The target is gamma-interferon-inducible lysosomal thiol reductase from Carassius auratus.

Target sequence: MFVNSCKYPPSQWCDSRDIAAQCGVLEQCMKFNASPVTVSLYYESLCPGCREFLVSQLVPTFIMLSDIMNIELVPYGNAQEKDDQGNYTFICQHGEDECRGNMIETCLLKALGPKAIPVIFCMESGADVLKAAQPCLGVYFPDTTWDSVMKCVTGDEGNKLMHQNALKTNALKPPHEYVPWITINGEHTDDLQDKATNSLFNLVCSLYKGEKPAACGQGLKKRTNSYCMN

Starting minibinder sequence: GEERRERRRIRAEAIELLAYAIARFERYGRMFFGPNWATDRDESDPMAPFRRRFHAFKDDMIARLKRTIAANA

Co-folded model of the target and the binder:
């Protein structure tokens, strides 16, 4: 099927990623069929370094590079878990408010999948993550009630979901020593962590195995990131 | 009563979130596209699709926050 915006002859359809996309043949041009880079962030909702990375690196990079990357968010971080006959209680590094924030973001991820990312970005951008949660949900998804999210947060569903985040975080190899803890395609090394926190944008561009989007021609300034030690 | 107090709380948070969003997107725009990011409309530039995507995300968030503020006046 021709795409109405395609103005190029078929012989040029694979000349660049942008032309291939306009002509609806991106998947047919083998040089653009590389797997997206999966960036997983293991974090906790109130850690300043996690908030800094999510807001200043992860989401802005995803806005620019969504065609070549995926995001996975795992809220839990440096929390501890107690098992009381299949009901779990959590002790969070930054207090009960952090546990609440982790649970809200977990329940948002369950309810909305990747569409939760703008809501979580909105929350983590504000002065008070918890106070921002309801307004941020309403901003993006007014038909998803706050009460339905809070039913998950305070109920059995949220409890089991947070336990799954705990299992996933505790299964990390190597074990995490701080947050934000970043894996790239499932791998964590000191080099990958340093590069991700210096410029996630530059790292994703360097790791993508297909033809890089034009945006990857930007040489972005390296940064530093703070950490919450485990 | 309770509903009016809740609307005032939501409105106050949305106002604060809008201020943070405006400042943040200004910083991102300069970072990705340079100082003229807001007014650059060169569609022959290979960066044009990314500039449009960035503006779309920014404008959507700002518009939604403004609507939330108005709805809770």
């Amino acid at each position: 099927m021709f795409v109405n915006s395609c103005k190029y002859p078929p012989s040029q359809w694979c000349d660049s990623r942008d032309i291939a996309a306009q002509c609806g043949v991106l998947e047919q041009c083998m040089k653009f069929n590389a797997s997206p880079v999966t960036v997983s962030l293991y974090y906790e909702s109130l850690c300043p370094g996690c908030r800094e990375f999510l807001v200043s690196q992860l989401v802005p990079t995803f806005i620019m590079l969504s065609d070549i990357m995926n995001i996975e968010l795992v809220p839990y971080g440096n929390a501890q878990e107690k098992d009381d006959q299949g009901n779990y209680t959590f002790i969070c590094q930054h207090g009960e408010d952090e546990c609440r924030g982790n649970m809200i973001e977990t329940c948002l991820l369950k309810a909305l999948g990747p569409k939760a990312i703008p809501v979580i970005f909105c929350m983590e951008s504000g002065a008070d993550v918890l106070k921002a949660a309801q307004p941020c949900l309403g901003v993006y998804f007014p038909d998803t009630t706050w009460d339905s999210v809070m039913k998950c947060v305070t109920g059995d569903e949220g409890n089991k979901l947070m336990h799954q985040n705990a299992l996933k975080t505790n299964a990390l190899k190597p074990p995490h020593e701080y947050v934000p803890w970043i894996t790239i395609n499932g791998e964590h090394t000191d080099d990958l962590q340093d590069k991700a926190t210096n410029s996630l944008f530059n790292l994703v561009c360097s790791l993508y195995k297909g033809e890089k989007p034009a945006a990857c021609g930007q040489g972005l300034k390296k940064r530093t990131n703070s950490y919450c030690m485990n | 009563g309770e509903e009016r107090r809740e609307r005032r709380r939501i409105r106050a948070e949305a106002i604060e979130l809008l201020a943070y969003a405006i400042a943040r997107f200004e910083r991102y725009g300069r970072m990705f596209f340079g100082p003229n990011w807001a007014t650059d409309r060169d569609e022959s530039d290979p960066m044009a699709p990314f500039r449009r995507r960035f503006h779309a995300f920014k404008d959507d968030m700002i518009a939604r926050l403004k609507r939330t503020i108005a709805a809770n006046a």

All structures and effects on binding described here are computational predictions, not measurements.

## Variant 1

Q: Against the starting baseline, does Y28F/M31V/P49H make a stronger binder, a weaker binder, or no change?

A: Probably a weaker binder, as modelled. Binder F28 lacks tyrosine's hydroxyl and loses the hydrogen bond to the target's V55 backbone, despite wider packing. The shorter V31 hardly reaches target L220, and H49 only grazes target D67. No single substitution can be blamed.

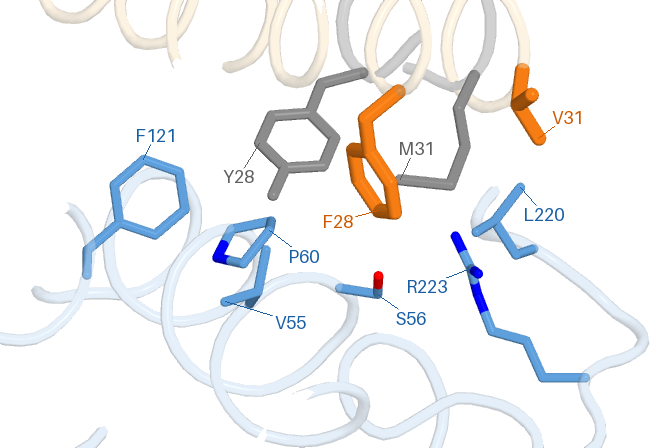
Y28F/M31V near target V55, P60 and L220, with old side chains gray, new ones orange and target residues blue. These views use one predicted model apiece and draw its polar contacts as dashes; the discussion ignores those that don't recur across predictions.

## Variant 2

Q: What is the expected binding outcome of L17M?

A: Greatly diminished binding is predicted. On the binder's first helix, L17 rests against target C122, A132 and C136. Methionine keeps C136 but trades the other two for P135. Both side chains are hydrophobic, so leucine's branched shape may be what suits this patch.

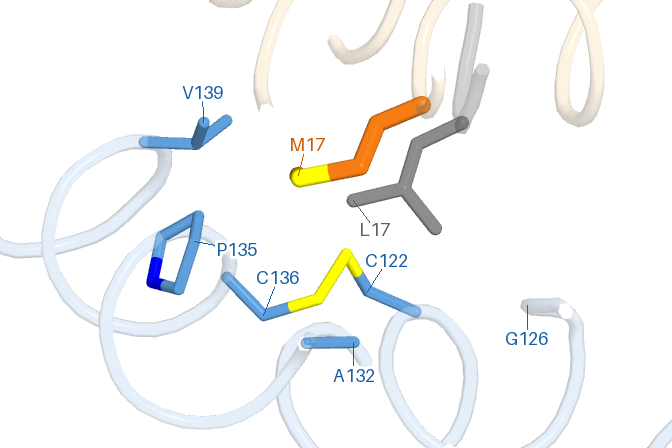
L17M beside target C122, A132, P135 and C136.

## Variant 3

Q: Is predicted binding increased, decreased, or unchanged by Y20R/M61H?

A: Probably decreased. Binder Y20 lies over target G126 and A127, in a loop; arginine gives up A127 and hydrogen-bonds to the S125 backbone. On the binder's second helix, H61 preserves methionine's packing and adds a hydrogen bond to target Y140. New hydrogen bonds do not guarantee a gain.

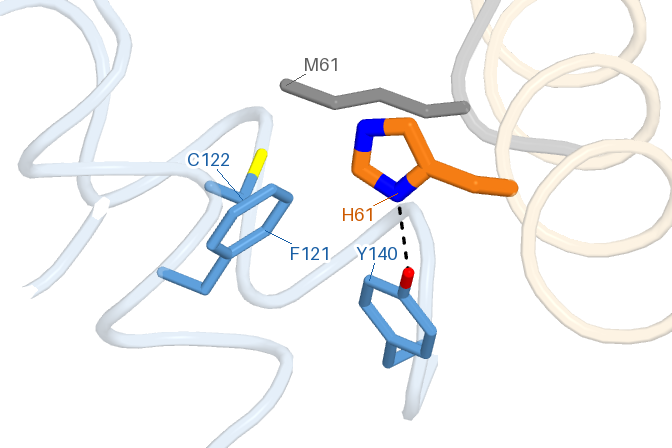
M61H with target F121, C122 and Y140.

## Variant 4

Q: Which bin fits P46R/R64F: stronger binder, weaker binder, or no change?

A: Essentially no predicted change, so the baseline stays. Binder loop position 46 only brushes target A214 either way. R64 packs against target V139 and Y140 and hydrogen-bonds to their backbone, whereas F64 meets target F141. The aromatic contact may offset those losses.

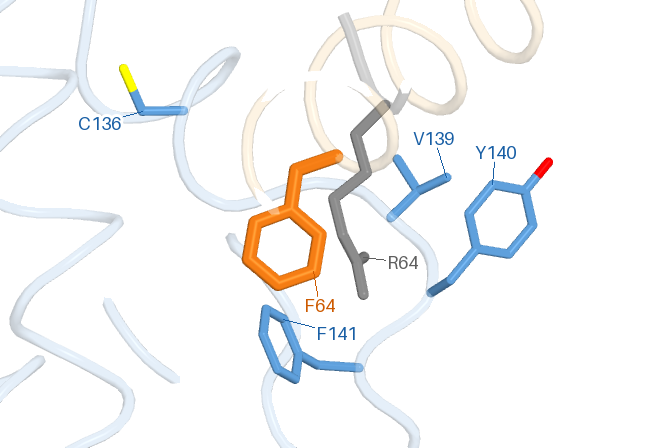
R64F near target V139, Y140 and F141.

## Variant 5

Q: What binding outcome would you expect from F32S?

A: Sharply diminished binding, by prediction. Binder F32 sits among the hydrophobic target residues P60, M64, F201 and L220. Small, polar serine scarcely reaches L220 alone, which suggests that this site needs a large side chain to fill it.

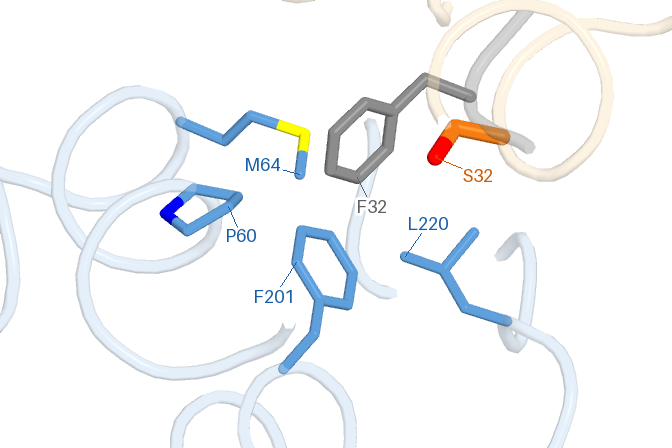
F32S among target P60, M64, F201 and L220.

## Variant 6

Q: Would you classify predicted binding after T68I as increased, decreased, or unchanged?

A: Greatly decreased. Late in the binder's second helix, T68 leans on target V139. Isoleucine, though more hydrophobic, makes only glancing contact, and binder L17 and Y20 lose target C136 and G126, respectively. These modest shifts do not fully explain so large a drop.

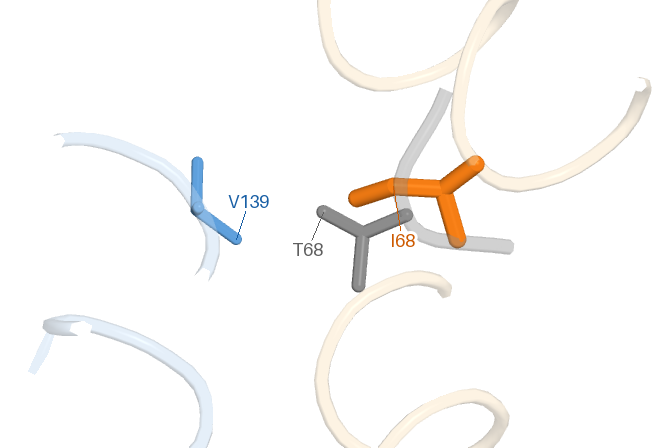
T68I next to target V139.

## Variant 7

Q: Does F32M/R64M sort as a stronger binder, a weaker binder, or no change?

A: A much weaker predicted binder. The substitutions remove the ring lying against target P60 and M64 and the arginine bonded to target V139 and Y140. The binder can no longer be placed reliably, so its new contacts are unknown.

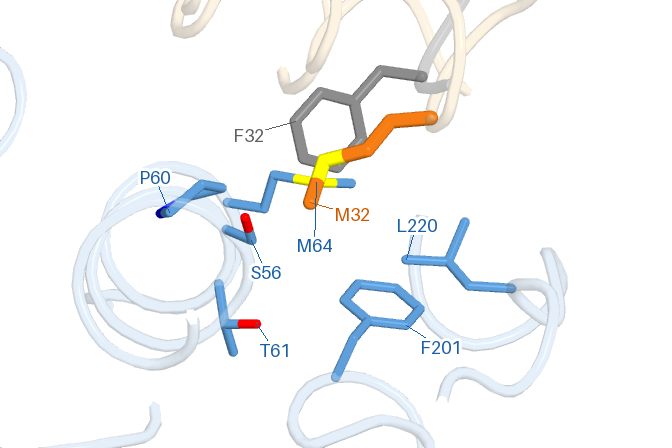
F32M with target P60, M64, F201 and L220.

## Variant 8

Q: What is the expected outcome of R9H/M31I/R53W?

A: Predicted binding is greatly diminished. In the baseline, binder R9 hydrogen-bonds to target K131 and Q134, M31 touches target L220, and R53 bonds to the target's M64 backbone while forming a salt bridge with D67. Tryptophan cannot supply that charge, but the modelled placement is too uncertain to reveal a cause.

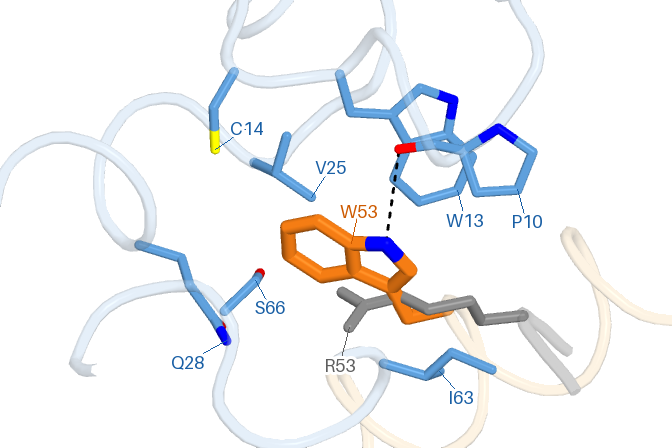
R53W with target residues including I63 and S66.

## Variant 9

Q: Does E13W leave predicted binding increased, decreased, or unchanged?

A: Increased, and this variant replaces the start as the baseline. On the binder's first helix, E13 touches target K131 and P135. Tryptophan spreads across target C122, A132, P135, C136 and V139, while binder L17 shifts to target S125. This largely nonpolar patch plausibly suits a broad ring better than a carboxylate.

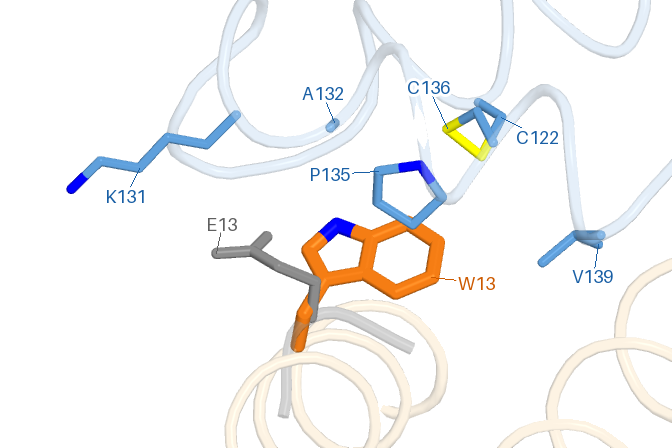
E13W amid target C122, A132, P135, C136 and V139.

## Variant 10

Q: Where does W13L/M61L belong: stronger binder, weaker binder, or no change?

A: Weaker binder, as computed. Binder L13 reaches only target K131 and P135, and L61 keeps target Y140 but loses F121. Reduced packing at either position could be responsible, even though binder L17 picks up target C122 and A132.

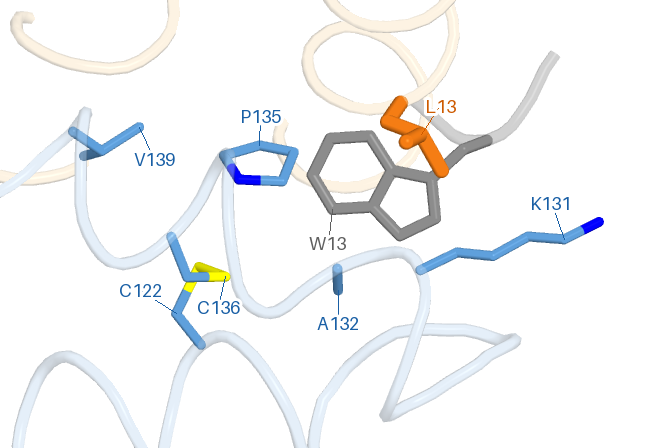
W13L near target C122, K131 and P135.

## Variant 11

Q: What is W13T/Y28L expected to do to binding?

A: Slightly improved binding is predicted, and both substitutions enter the baseline. Binder T13 touches just target A132 and P135, while L17 regains target A132 and C136. L28 loses the bond to target V55 but packs against S56 and P60, and binder R24 gains a salt bridge to target E52. These gains may compensate for losing tryptophan, though neither substitution is tested alone.

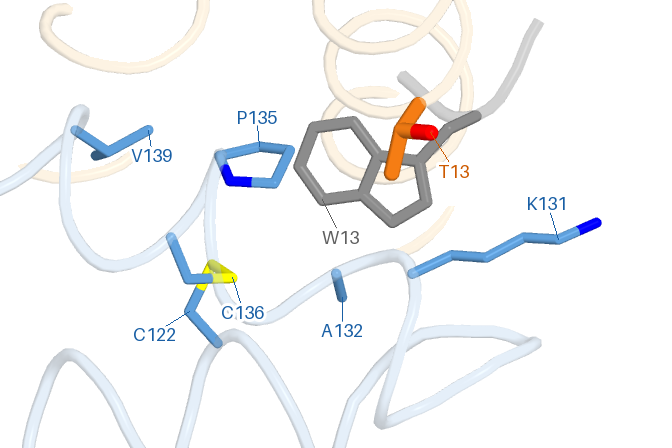
W13T near target A132, P135 and C136.

## Variant 12

Q: With L17M/P49N/R52A, is predicted binding increased, decreased, or unchanged?

A: Steeply decreased. Binder M17 adds target P135, N49 hydrogen-bonds to target Q28, and position 52 has no lasting contact either way. However, binder F32, F33 and L65 lose target F201, M64 and V139, respectively. L17M is a plausible culprit, having fared badly alone.

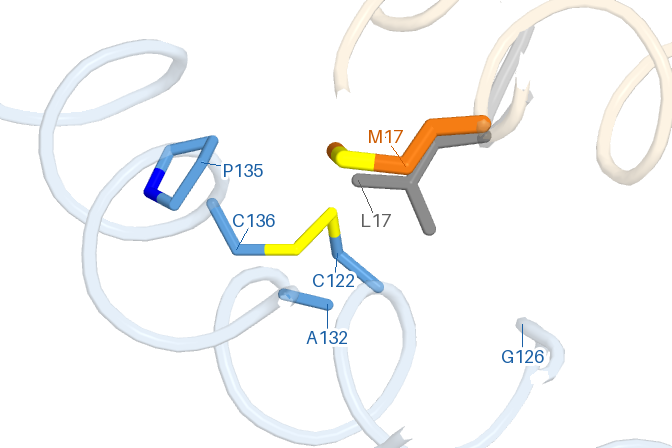
L17M beside target A132, P135 and C136.

## Variant 13

Q: Does F32Y/F50Q/M61H give a stronger binder, a weaker binder, or no change?

A: A stronger predicted binder, which becomes the baseline. Each new side chain retains much or all of the old packing and adds a hydrogen bond: Y32 to the target's S56 backbone, Q50 to its M64 backbone, and H61 to its Y140. That pairing may explain the gain, but individual credit is unclear, especially as M61H also appears in the probably weaker variant 3.

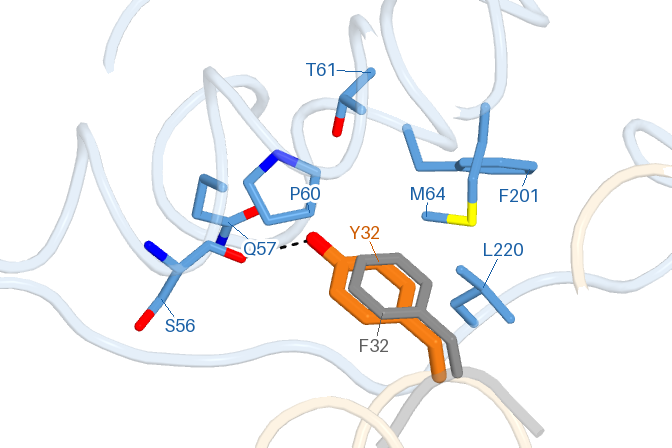
F32Y with target S56, P60, M64 and L220.

## Variant 14

Q: What is the expected binding outcome of H61Y?

A: Roughly unchanged predicted binding, so H61 stays. Tyrosine still packs against target F121, C122 and Y140, losing the hydrogen bond but adding contact with V139. The two effects may cancel.

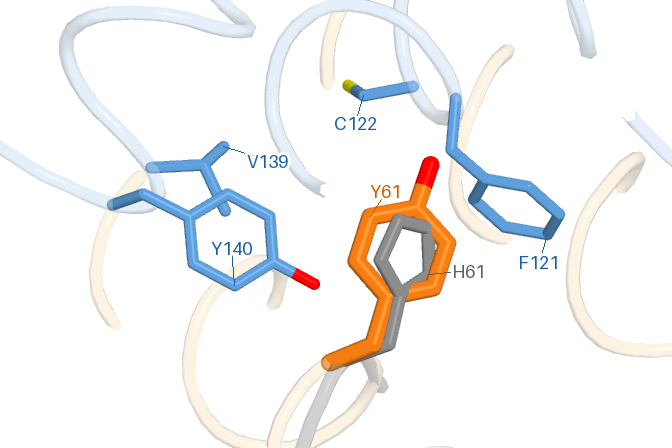
H61Y among target F121, C122, V139 and Y140.

## What the target wants

Variant 13 is the best overall. It differs from the start by E13T/Y28L/F32Y/F50Q/M61H and is predicted to bind far better.

Final sequence: GEERRERRRIRATAIELLAYAIARFERLGRMYFGPNWATDRDESDPMAPQRRRFHAFKDDHIARLKRTIAANA

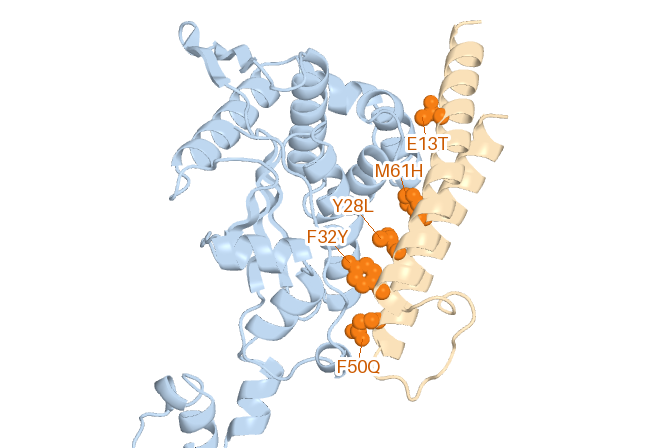
The final complex, with the target pale blue, the binder pale orange and side chains that differ from the start as orange spheres.

The predictions favor close hydrophobic packing supported by hydrogen bonds. On the binder's first helix, that means an aromatic ring at 32 against target P60 and M64, and leucine at 17 against target A132 and C136. At binder position 13, tryptophan beats glutamate, yet bulk is optional: threonine does slightly better still when paired with leucine at 28.

On the second helix, the favored combination has glutamine at 50 and arginine at 53 bonding to the target's M64 backbone, with histidine or tyrosine at 61 against target F121 and Y140. Binder R64 and T68 cover target V139, although phenylalanine appears tolerable at 64.

The predictions argue most directly against serine at 32, methionine at 17 and isoleucine at 68. Replacing binder R9, Y20 or R53 also looks risky, though that evidence comes only from combined substitutions.